# Minibinder variants against Coemansia glutathione S-transferase

The target is glutathione S-transferase from Coemansia.

Target sequence: MASSTNTPSYILRYIDLIVLGESTRLLLTAANVEWTEEHPEWPKEKPNQPFCRLPVLVEKSTDGGPDFVICESGNIERYLARTYGLLPADLKEAALQEQVRDQITDVINTFVSFIEAISEEDKKARLEAFGELLDKFIAVYSVHIRNNGNTGHLFGNSLSFADIVTYVLFKNVVFGLVKFKADIADYTKPKFTPEIIKLISTVETDPKLTKFVLKSGNLSAAVRA

Starting binder: DAEEAFRRFFREARTGDGVEIRSLRRGDARAVRFTLPDGERFVFAYSPAGSPAERRLRRLAARSRQSLVFRDDDLTIFFFEP

The two are predicted to dock like this:
């Protein structure tokens, strides 16, 4: 271990949207580290990124060596969560939280499939598939929160990786789906349970996140209506 | 229509090749402009509801060829072709 009291500073490279960057923003905030964002000129800076994609995290060196640079949103999220104690050190406990993130990827992929549909028949079928998977996700993790003593957390009684990534899923679903007006919004509007509403509120009021959450809107007010 | 414009934008923006992406300053708003390879431009933005940024973005969207504007309690979300 380095003898320095210096905690690294971070640069998140992404676009100025929620999407794949928001969980990382919340993790950096919860870790209470110094961080900034860069919004690279695109596609000019694309060849300068690992795998030519965003998001990218830069961890600034504290000892004169090279900066540590990683990509892939899920990898970045897990790296920060492990580094700053938002994932438990126990491998089985960490695996349970990480599977939530993998379930979120599946939900997002069904939404992507719906957006990419061309025929009206495919649009309808893929919207239904997305809605069913989202409903299942909500139902499963509502039971999980209830079985966790209805603490407002998926695990234990303090903010963790799984809470943050679940909160961001609902930010993407609520705010993302609203742009598909009228019948789409009514059909795909998430059916939030009291347990999920409590998780959302618990994340938004956590002392570790108070300096960030309000920049992108307050999801708990949106879901109560 | 505006939904089909968004679907086209989404399909092309995911590839990343030939799509220009530029973050915009809009006061309290988050805003990004995408320019597709054929030169078509789209703006995606969030602003706090009731903010000066929302008023500016509503004017831009109202002048646009196609727009989607959605308001929630705390946030207004924009997608438009300027």
């Amino acid at each position: 271990m380095a003898s320095s009291t210096n905690t690294p500073s971070y640069i998140l490279r992404y676009i100025d949207l929620i999407v794949l960057g928001e969980s990382t923003r919340l993790l950096l905030t919860a870790a209470n580290v110094e961080w900034t964002e860069e919004h690279p000129e695109w596609p000019k800076e694309k060849p300068n990124q690992p795998f030519c994609r965003l998001p990218v995290l830069v961890e600034k060196s504290t000892d004169g060596g090279p900066d540590f640079v990683i990509c892939e949103s899920g990898n970045i999220e897990r790296y920060l969560a492990r580094t700053y104690g938002l994932l438990p050190a126990d491998l089985k406990e960490a695996a349970l939280q990480e599977q939530v993130r993998d379930q979120i990827t599946d939900v997002i992929n069904t939404f992507v499939s719906f957006i990419e549909a061309i025929s009206e028949e495919d649009k309808k079928a893929r919207l239904e598939a997305f809605g069913e998977l989202l409903d299942k996700f909500i139902a499963v993790y509502s039971v999980h929160i209830r079985n966790n003593g209805n603490t407002g957390h998926l695990f234990g009684n303090s903010l963790s990786f799984a809470d943050i990534v679940t909160y961001v899923l609902f930010k993407n679903v609520v705010f993302g789906l609203v742009k598909f007006k009228a019948d789409i919004a009514d059909y795909t509007k998430p059916k939030f349970t009291p347990e999920i509403i409590k998780l959302i509120s618990t994340v938004e009021t956590d002392p570790k996140l108070t300096k960030f959450v309000l920049k992108s809107g307050n999801l708990s007010a949106a879901v109560r209506a | 229509d505006a939904e089909e414009a968004f679907r086209r934008f989404f399909r092309e923006a995911r590839t990343g090749d030939g799509v220009e992406i530029r973050s915009l300053r809009r006061g309290d708003a988050r805003a990004v402009r995408f320019t597709l390879p054929d030169g078509e431009r789209f703006v995606f933005a969030y602003s706090p509801a009731g903010s000066p940024a929302e008023r500016r973005l509503r004017r831009l969207a109202a002048r646009s060829r196609q727009s989607l504007v959605f308001r929630d309690d705390d946030l207004t979300i924009f997608f438009f072709e300027p």

All structures and effects here are model predictions, untested by experiment.

## Gly16→Ser/Ile21→Val/Asp74→Asn

These swaps are expected to lower affinity sharply. In the starting binder, Ile21 rests against target Ile15 and Trp42 and pairs backbones with Trp42. Valine may fill that spot less well, but the variant has no reliable modelled placement to check. The start remains the working design.

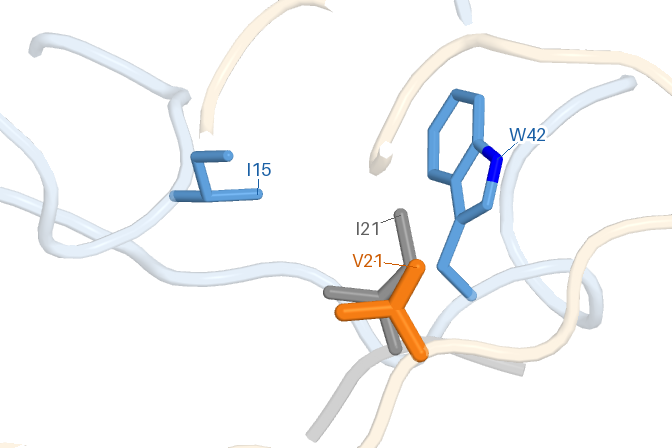
Ile21→Val overlaid on the earlier design's position by target Ile15 and Trp42, with the old side chain gray, the new one orange and target residues blue. Each close-up shows one of several predicted models, with close polar atoms joined by dashes; a bond that most other predictions lack is treated as absent in the text.

## Arg7→Ile/Tyr46→Pro/Phe70→Leu

This set yields a much looser predicted binder, with no clear docking. Arg7, in the binder's first helix, hydrogen-bonds to the backbone of target Phe114 and Ile115, which isoleucine's side chain cannot do. Proline may also disrupt the binder strand at position 46.

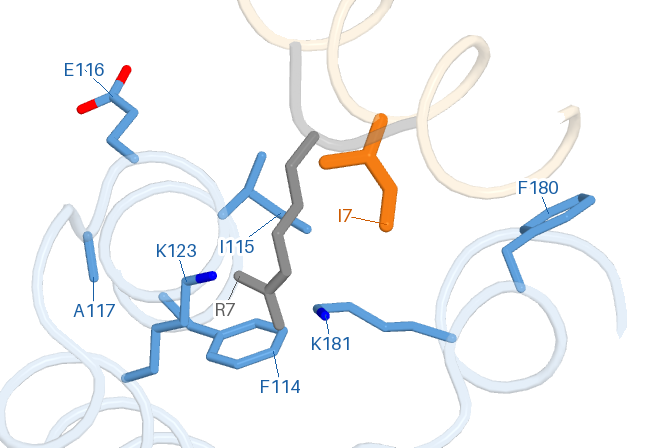
Arg7→Ile near target Phe114, Ile115 and Lys123.

## Arg11→Ala/Phe34→Leu/Phe70→His

Swapping these in leaves a far weaker predicted binder, its placement uncertain. The original side chains lie against target Glu116, Leu17 and the Val178–Lys181 stretch, respectively. Each replacement is smaller or more polar, so lost packing is a plausible cause.

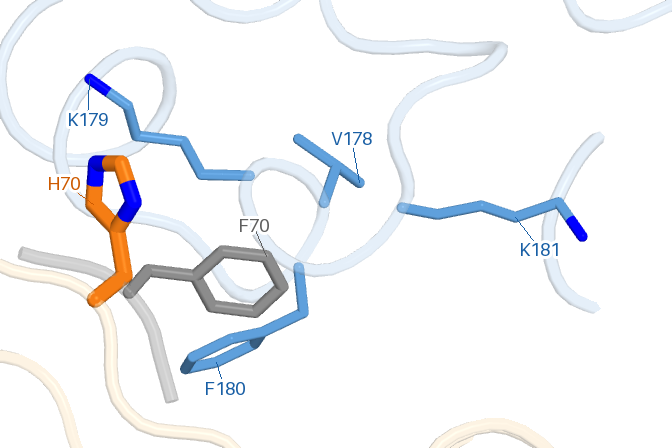
Phe70→His beside target Val178, Lys179, Phe180 and Lys181.

## Arg7→Met/Asp73→Phe/Asp74→Thr

With these in the sequence, predicted affinity is lower and the binder shifts. Met7 keeps nonpolar contact with target Phe114 and Ile115 and adds Phe180, but loses arginine's hydrogen bonds. In a binder loop, Phe73 reaches target Ser216 and Gly217, while Thr74 lets go of Asn218. The added packing apparently fails to cover the losses.

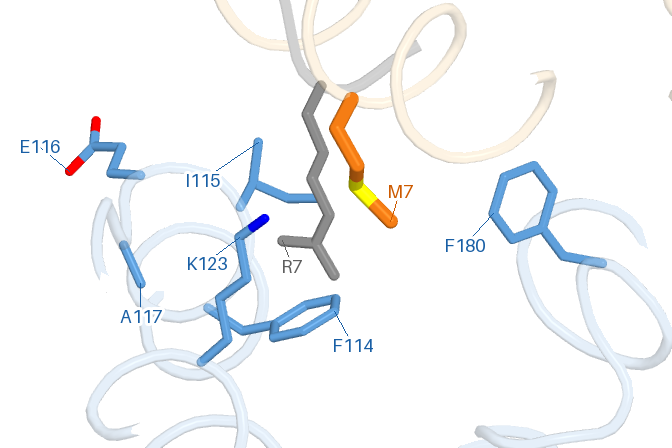
Arg7→Met near target Phe114, Ile115 and Phe180.

## Arg14→Met/Arg30→Leu/Asp74→Gln

This combination is expected to cut affinity substantially. Met14 gives up arginine's contact with target Val112 and its salt bridge to Glu116. Leu30 touches target Asp16 and Lys215 but cannot keep the salt bridges to Asp16 and Glu22. Losing these charge pairs probably outweighs Gln74's new hydrogen bond to the target's Asn218 backbone.

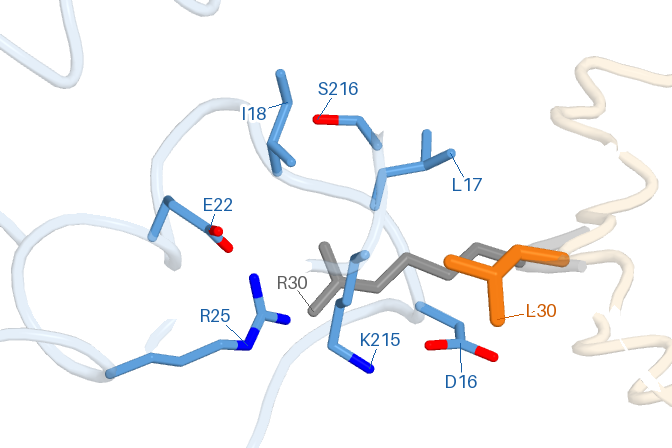
Arg30→Leu near target Asp16, Glu22 and Lys215.

## Glu4→Gln/Arg11→Trp/Tyr46→Phe

Applied together, these give a far looser predicted binder that cannot be placed confidently. Gln4 lacks the charge that pairs with target Lys123, and Trp11 replaces a flexible cation beside target Glu116 with a bulky ring. Phe46 removes the hydroxyl from a ring that sits against target Leu17 and Ile18. Any of them could contribute.

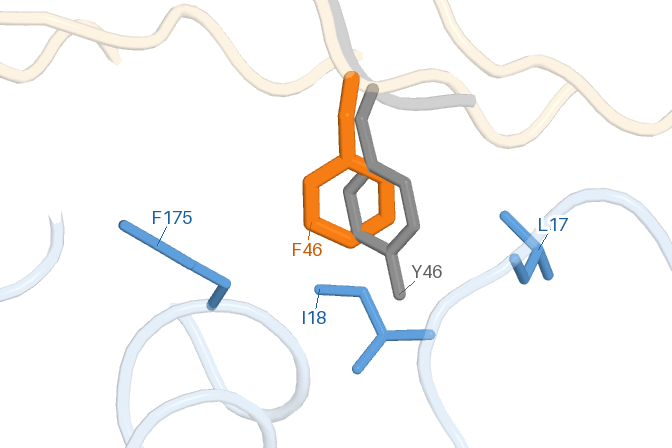
Tyr46→Phe near target Leu17, Ile18 and Phe175.

## Arg7→Lys/Arg14→Tyr/Phe44→Leu

These swaps leave the binder much weaker in the model, without a dependable binding position. Lys7 keeps the charge but lacks arginine's broad hydrogen-bonding head. Tyr14 cannot form a salt bridge with target Glu116, and Leu44 may cover target Leu17 and Lys179 less fully than phenylalanine.

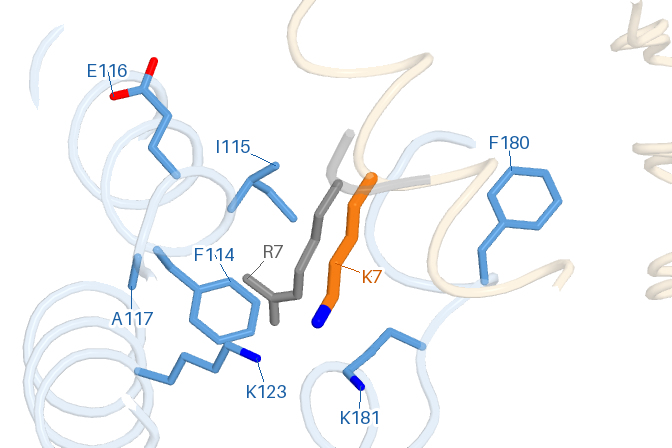
Arg7→Lys near target Phe114, Ile115 and Lys123.

## Glu4→Gln/Val19→Tyr/Leu68→Trp

Once these are in, computed affinity falls. Gln4 loses the salt bridge to target Lys123, though it also escapes the like charge of Glu120. Tyr19 only grazes target Trp42 and Pro43, as valine does, and Trp68 trades target Lys179 for Val178 and Phe180. The lost salt bridge may be the cost.

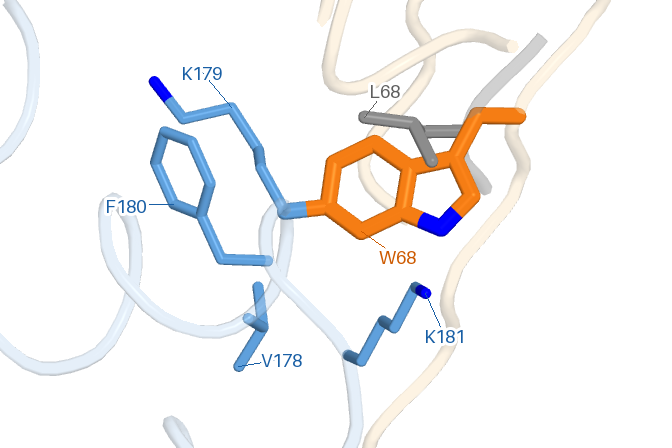
Leu68→Trp beside target Val178, Lys179 and Phe180.

## Glu3→Pro/Phe6→Pro/Arg7→Leu

Expect a large drop in affinity from this variant, whose docking is unresolved. The original residues form a helical face against target Phe114, Ile115, Lys179 and Phe180. Prolines lack the backbone NH and could distort that helix, while the swaps also remove Phe6's ring and Arg7's hydrogen-bonding group.

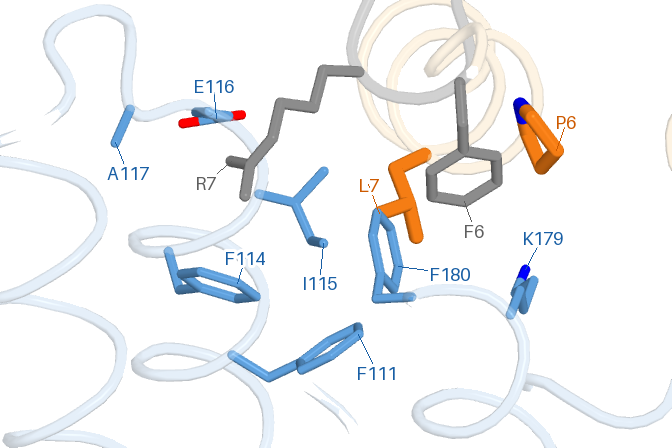
Arg7→Leu and Phe6→Pro overlaid on the earlier design's position near target Phe114, Ile115 and Phe180.

## Phe6→Trp/Glu20→Asp/Ile77→Ala

This trio yields a looser predicted binder. Trp6 meets the same target residues as phenylalanine (Ile115, Lys179 and Phe180), and position 20 stays peripheral. Ala77 contacts target Val178 instead of Phe175, which binder Tyr46 now touches. These contacts do not clearly explain the decline.

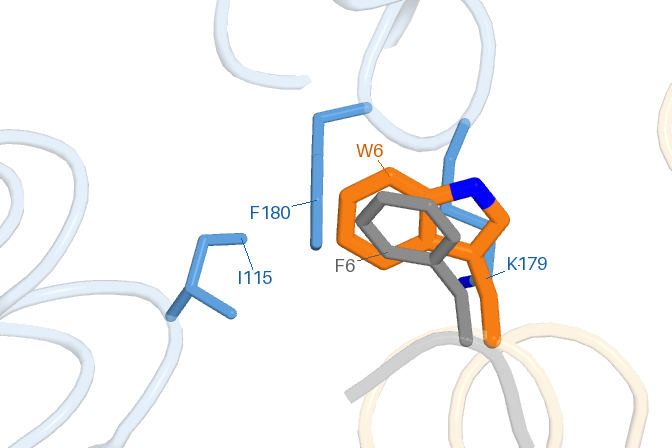
Phe6→Trp beside target Ile115, Lys179 and Phe180.

## Arg7→Leu/Arg30→Tyr/Ile77→Tyr

Swapping these in makes for far weaker predicted binding, with no trustworthy arrangement of the complex. Leu7 and Tyr30 cannot reproduce the arginines' backbone hydrogen bonds and salt bridges, respectively. Tyr77 may also be too bulky where isoleucine meets target Phe175.

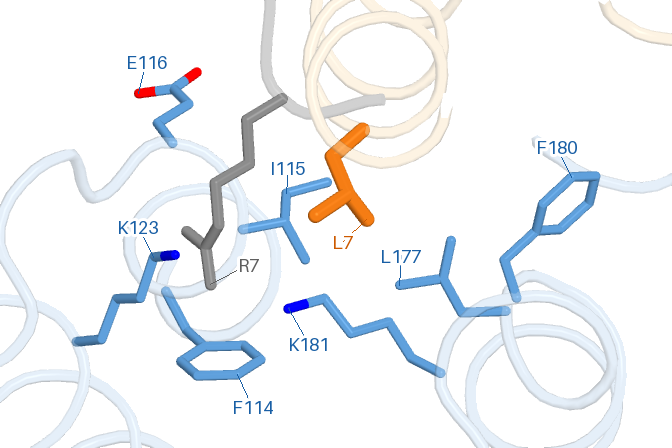
Arg7→Leu near target Phe114, Ile115 and Lys123.

## Glu20→Leu/Ile21→His/Asp74→Met

With this set, predicted affinity is much lower and the binder's location is unclear. His21 puts a polar ring on the binder's first strand, where isoleucine suits the nonpolar target Ile15 and Trp42. That is a reasonable suspect, although two binder surface charges disappear too.

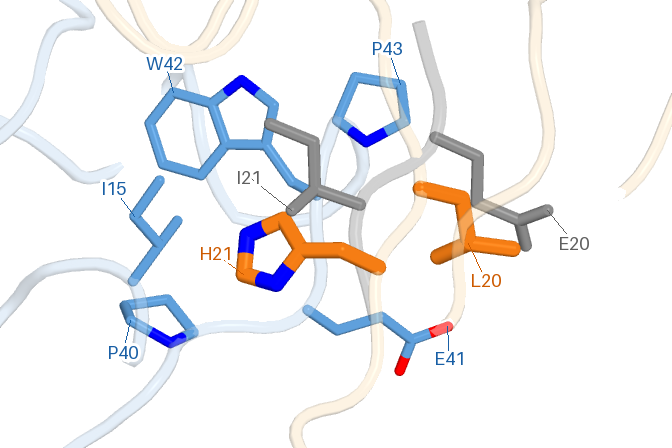
Ile21→His and Glu20→Leu near target Ile15, Trp42 and Pro43.

## Glu3→Arg/Arg7→Glu/Arg30→Glu

These charge reversals are expected to lower affinity steeply, and no convincing complex emerges. Glu30 would face target Asp16 and Glu22, turning attraction into repulsion. Glu7 might seem to suit target Lys123, but its carboxylate cannot donate arginine's hydrogen bonds to the target backbone.

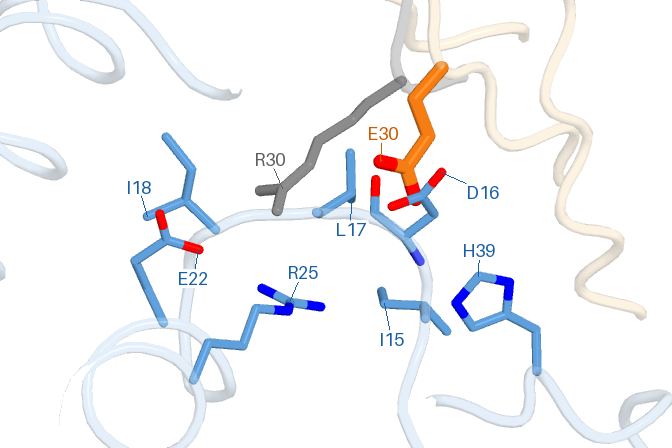
Arg30→Glu overlaid on the earlier design's position near target Asp16, Glu22 and Arg25.

## Gly16→Met/Thr76→Val/Ile77→Thr

This combination yields a tighter predicted binder and becomes the working design. In a binder loop, Gly16 only skims the target, whereas Met16 nestles against target Trp42 and Leu54 and uses its backbone to hydrogen-bond with Trp42 and Lys46. Thr77 exchanges target Phe175 for Lys179, and Val76 makes no lasting contact. Binder Arg11 also gains a hydrogen bond to the target's Ala117 backbone. Met16 is the likeliest contributor, but its effect is not isolated.

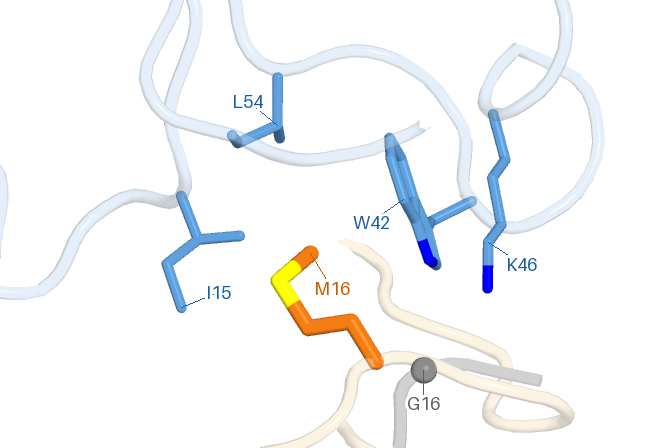
Gly16→Met beside target Trp42, Lys46 and Leu54.

## Tyr46→Gly/Leu68→Phe/Thr77→Leu

Putting these into the new working design leaves a much weaker predicted binder with no settled orientation. Gly46 removes the ring lying against target Leu17 and Ile18 and may loosen its strand. Phe68 and Leu77 add bulk near target Phe180 and Lys179, possibly crowding them.

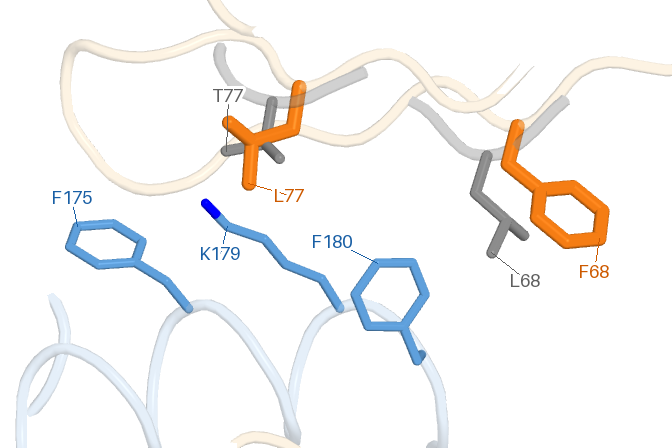
Leu68→Phe and Thr77→Leu overlaid on the earlier design's position near target Phe175, Lys179 and Phe180.

## Met16→Leu/Phe34→Glu/Phe44→Ser

After these swaps, computed affinity is far lower and docking is uncertain. Phe34 and Phe44 both cover target Leu17 from the binder's sheet, and Phe34 also meets Ile15. A charged group and a small polar one probably suit this greasy patch poorly, so the result says little about Leu16 itself.

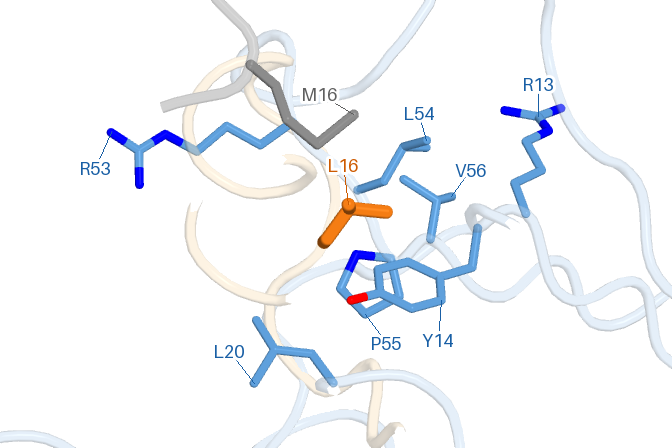
Met16→Leu overlaid on the earlier design's position near target Tyr14, Arg53 and Leu54.

## Glu12→Ala/Arg71→Glu/Asp74→Gly

This variant is expected to raise affinity and becomes the working design. None of these positions holds a steady target contact before or after, and binder Arg30 stops resting against target Asp16, so contacts do not explain the gain. Alanine's preference for helices or glycine's freedom in a loop might help the fold.

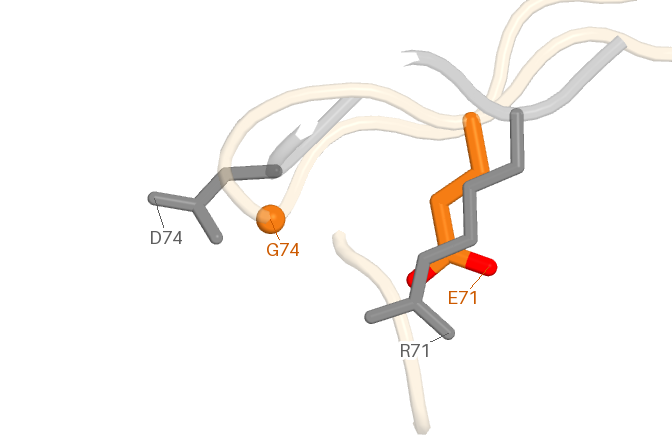
Asp74→Gly and Arg71→Glu, with no target residue close enough to be drawn.

## The best design

The last variant is the best overall, with a confidently modelled interface and far better predicted binding than the start. It carries Glu12→Ala/Gly16→Met/Arg71→Glu/Asp74→Gly/Thr76→Val/Ile77→Thr.

Final binder: DAEEAFRRFFRAARTMDGVEIRSLRRGDARAVRFTLPDGERFVFAYSPAGSPAERRLRRLAARSRQSLVFEDDGLVTFFFEP

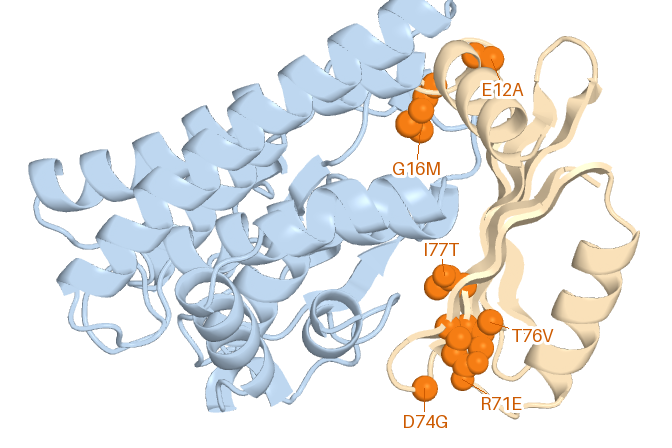
The final complex, with the target pale blue, the binder pale orange and side chains that differ from the start as orange spheres.

## What this target wants

Every variant combines swaps, so single-position preferences are inferences. On the binder's first helix, the predictions favor aromatic Phe6 and Phe10 against target Ile115, with Arg7 and Arg11 donating hydrogen bonds to the target backbone from Phe114 to Ala117. Charge pairs surround them: binder Glu3, Glu4, Arg14 and Asp17 meet target Lys181, Lys123, Glu116 and Lys46, respectively.

Elsewhere, the models favor nonpolar coverage. Binder Met16 and Ile21 engage target Trp42; Val32, Phe34 and Phe44 cover target Leu17; and Leu68 and Phe70 meet target Val178–Phe180. Binder Tyr46 ends up hydrogen-bonding to target Asp16, while Arg30's original salt bridges are absent from the final model and may be dispensable.

The predictions argue against replacing Arg7, putting proline into the contact helix or strands, placing an acid at binder position 30, and shrinking or charging the side chains over target Leu17.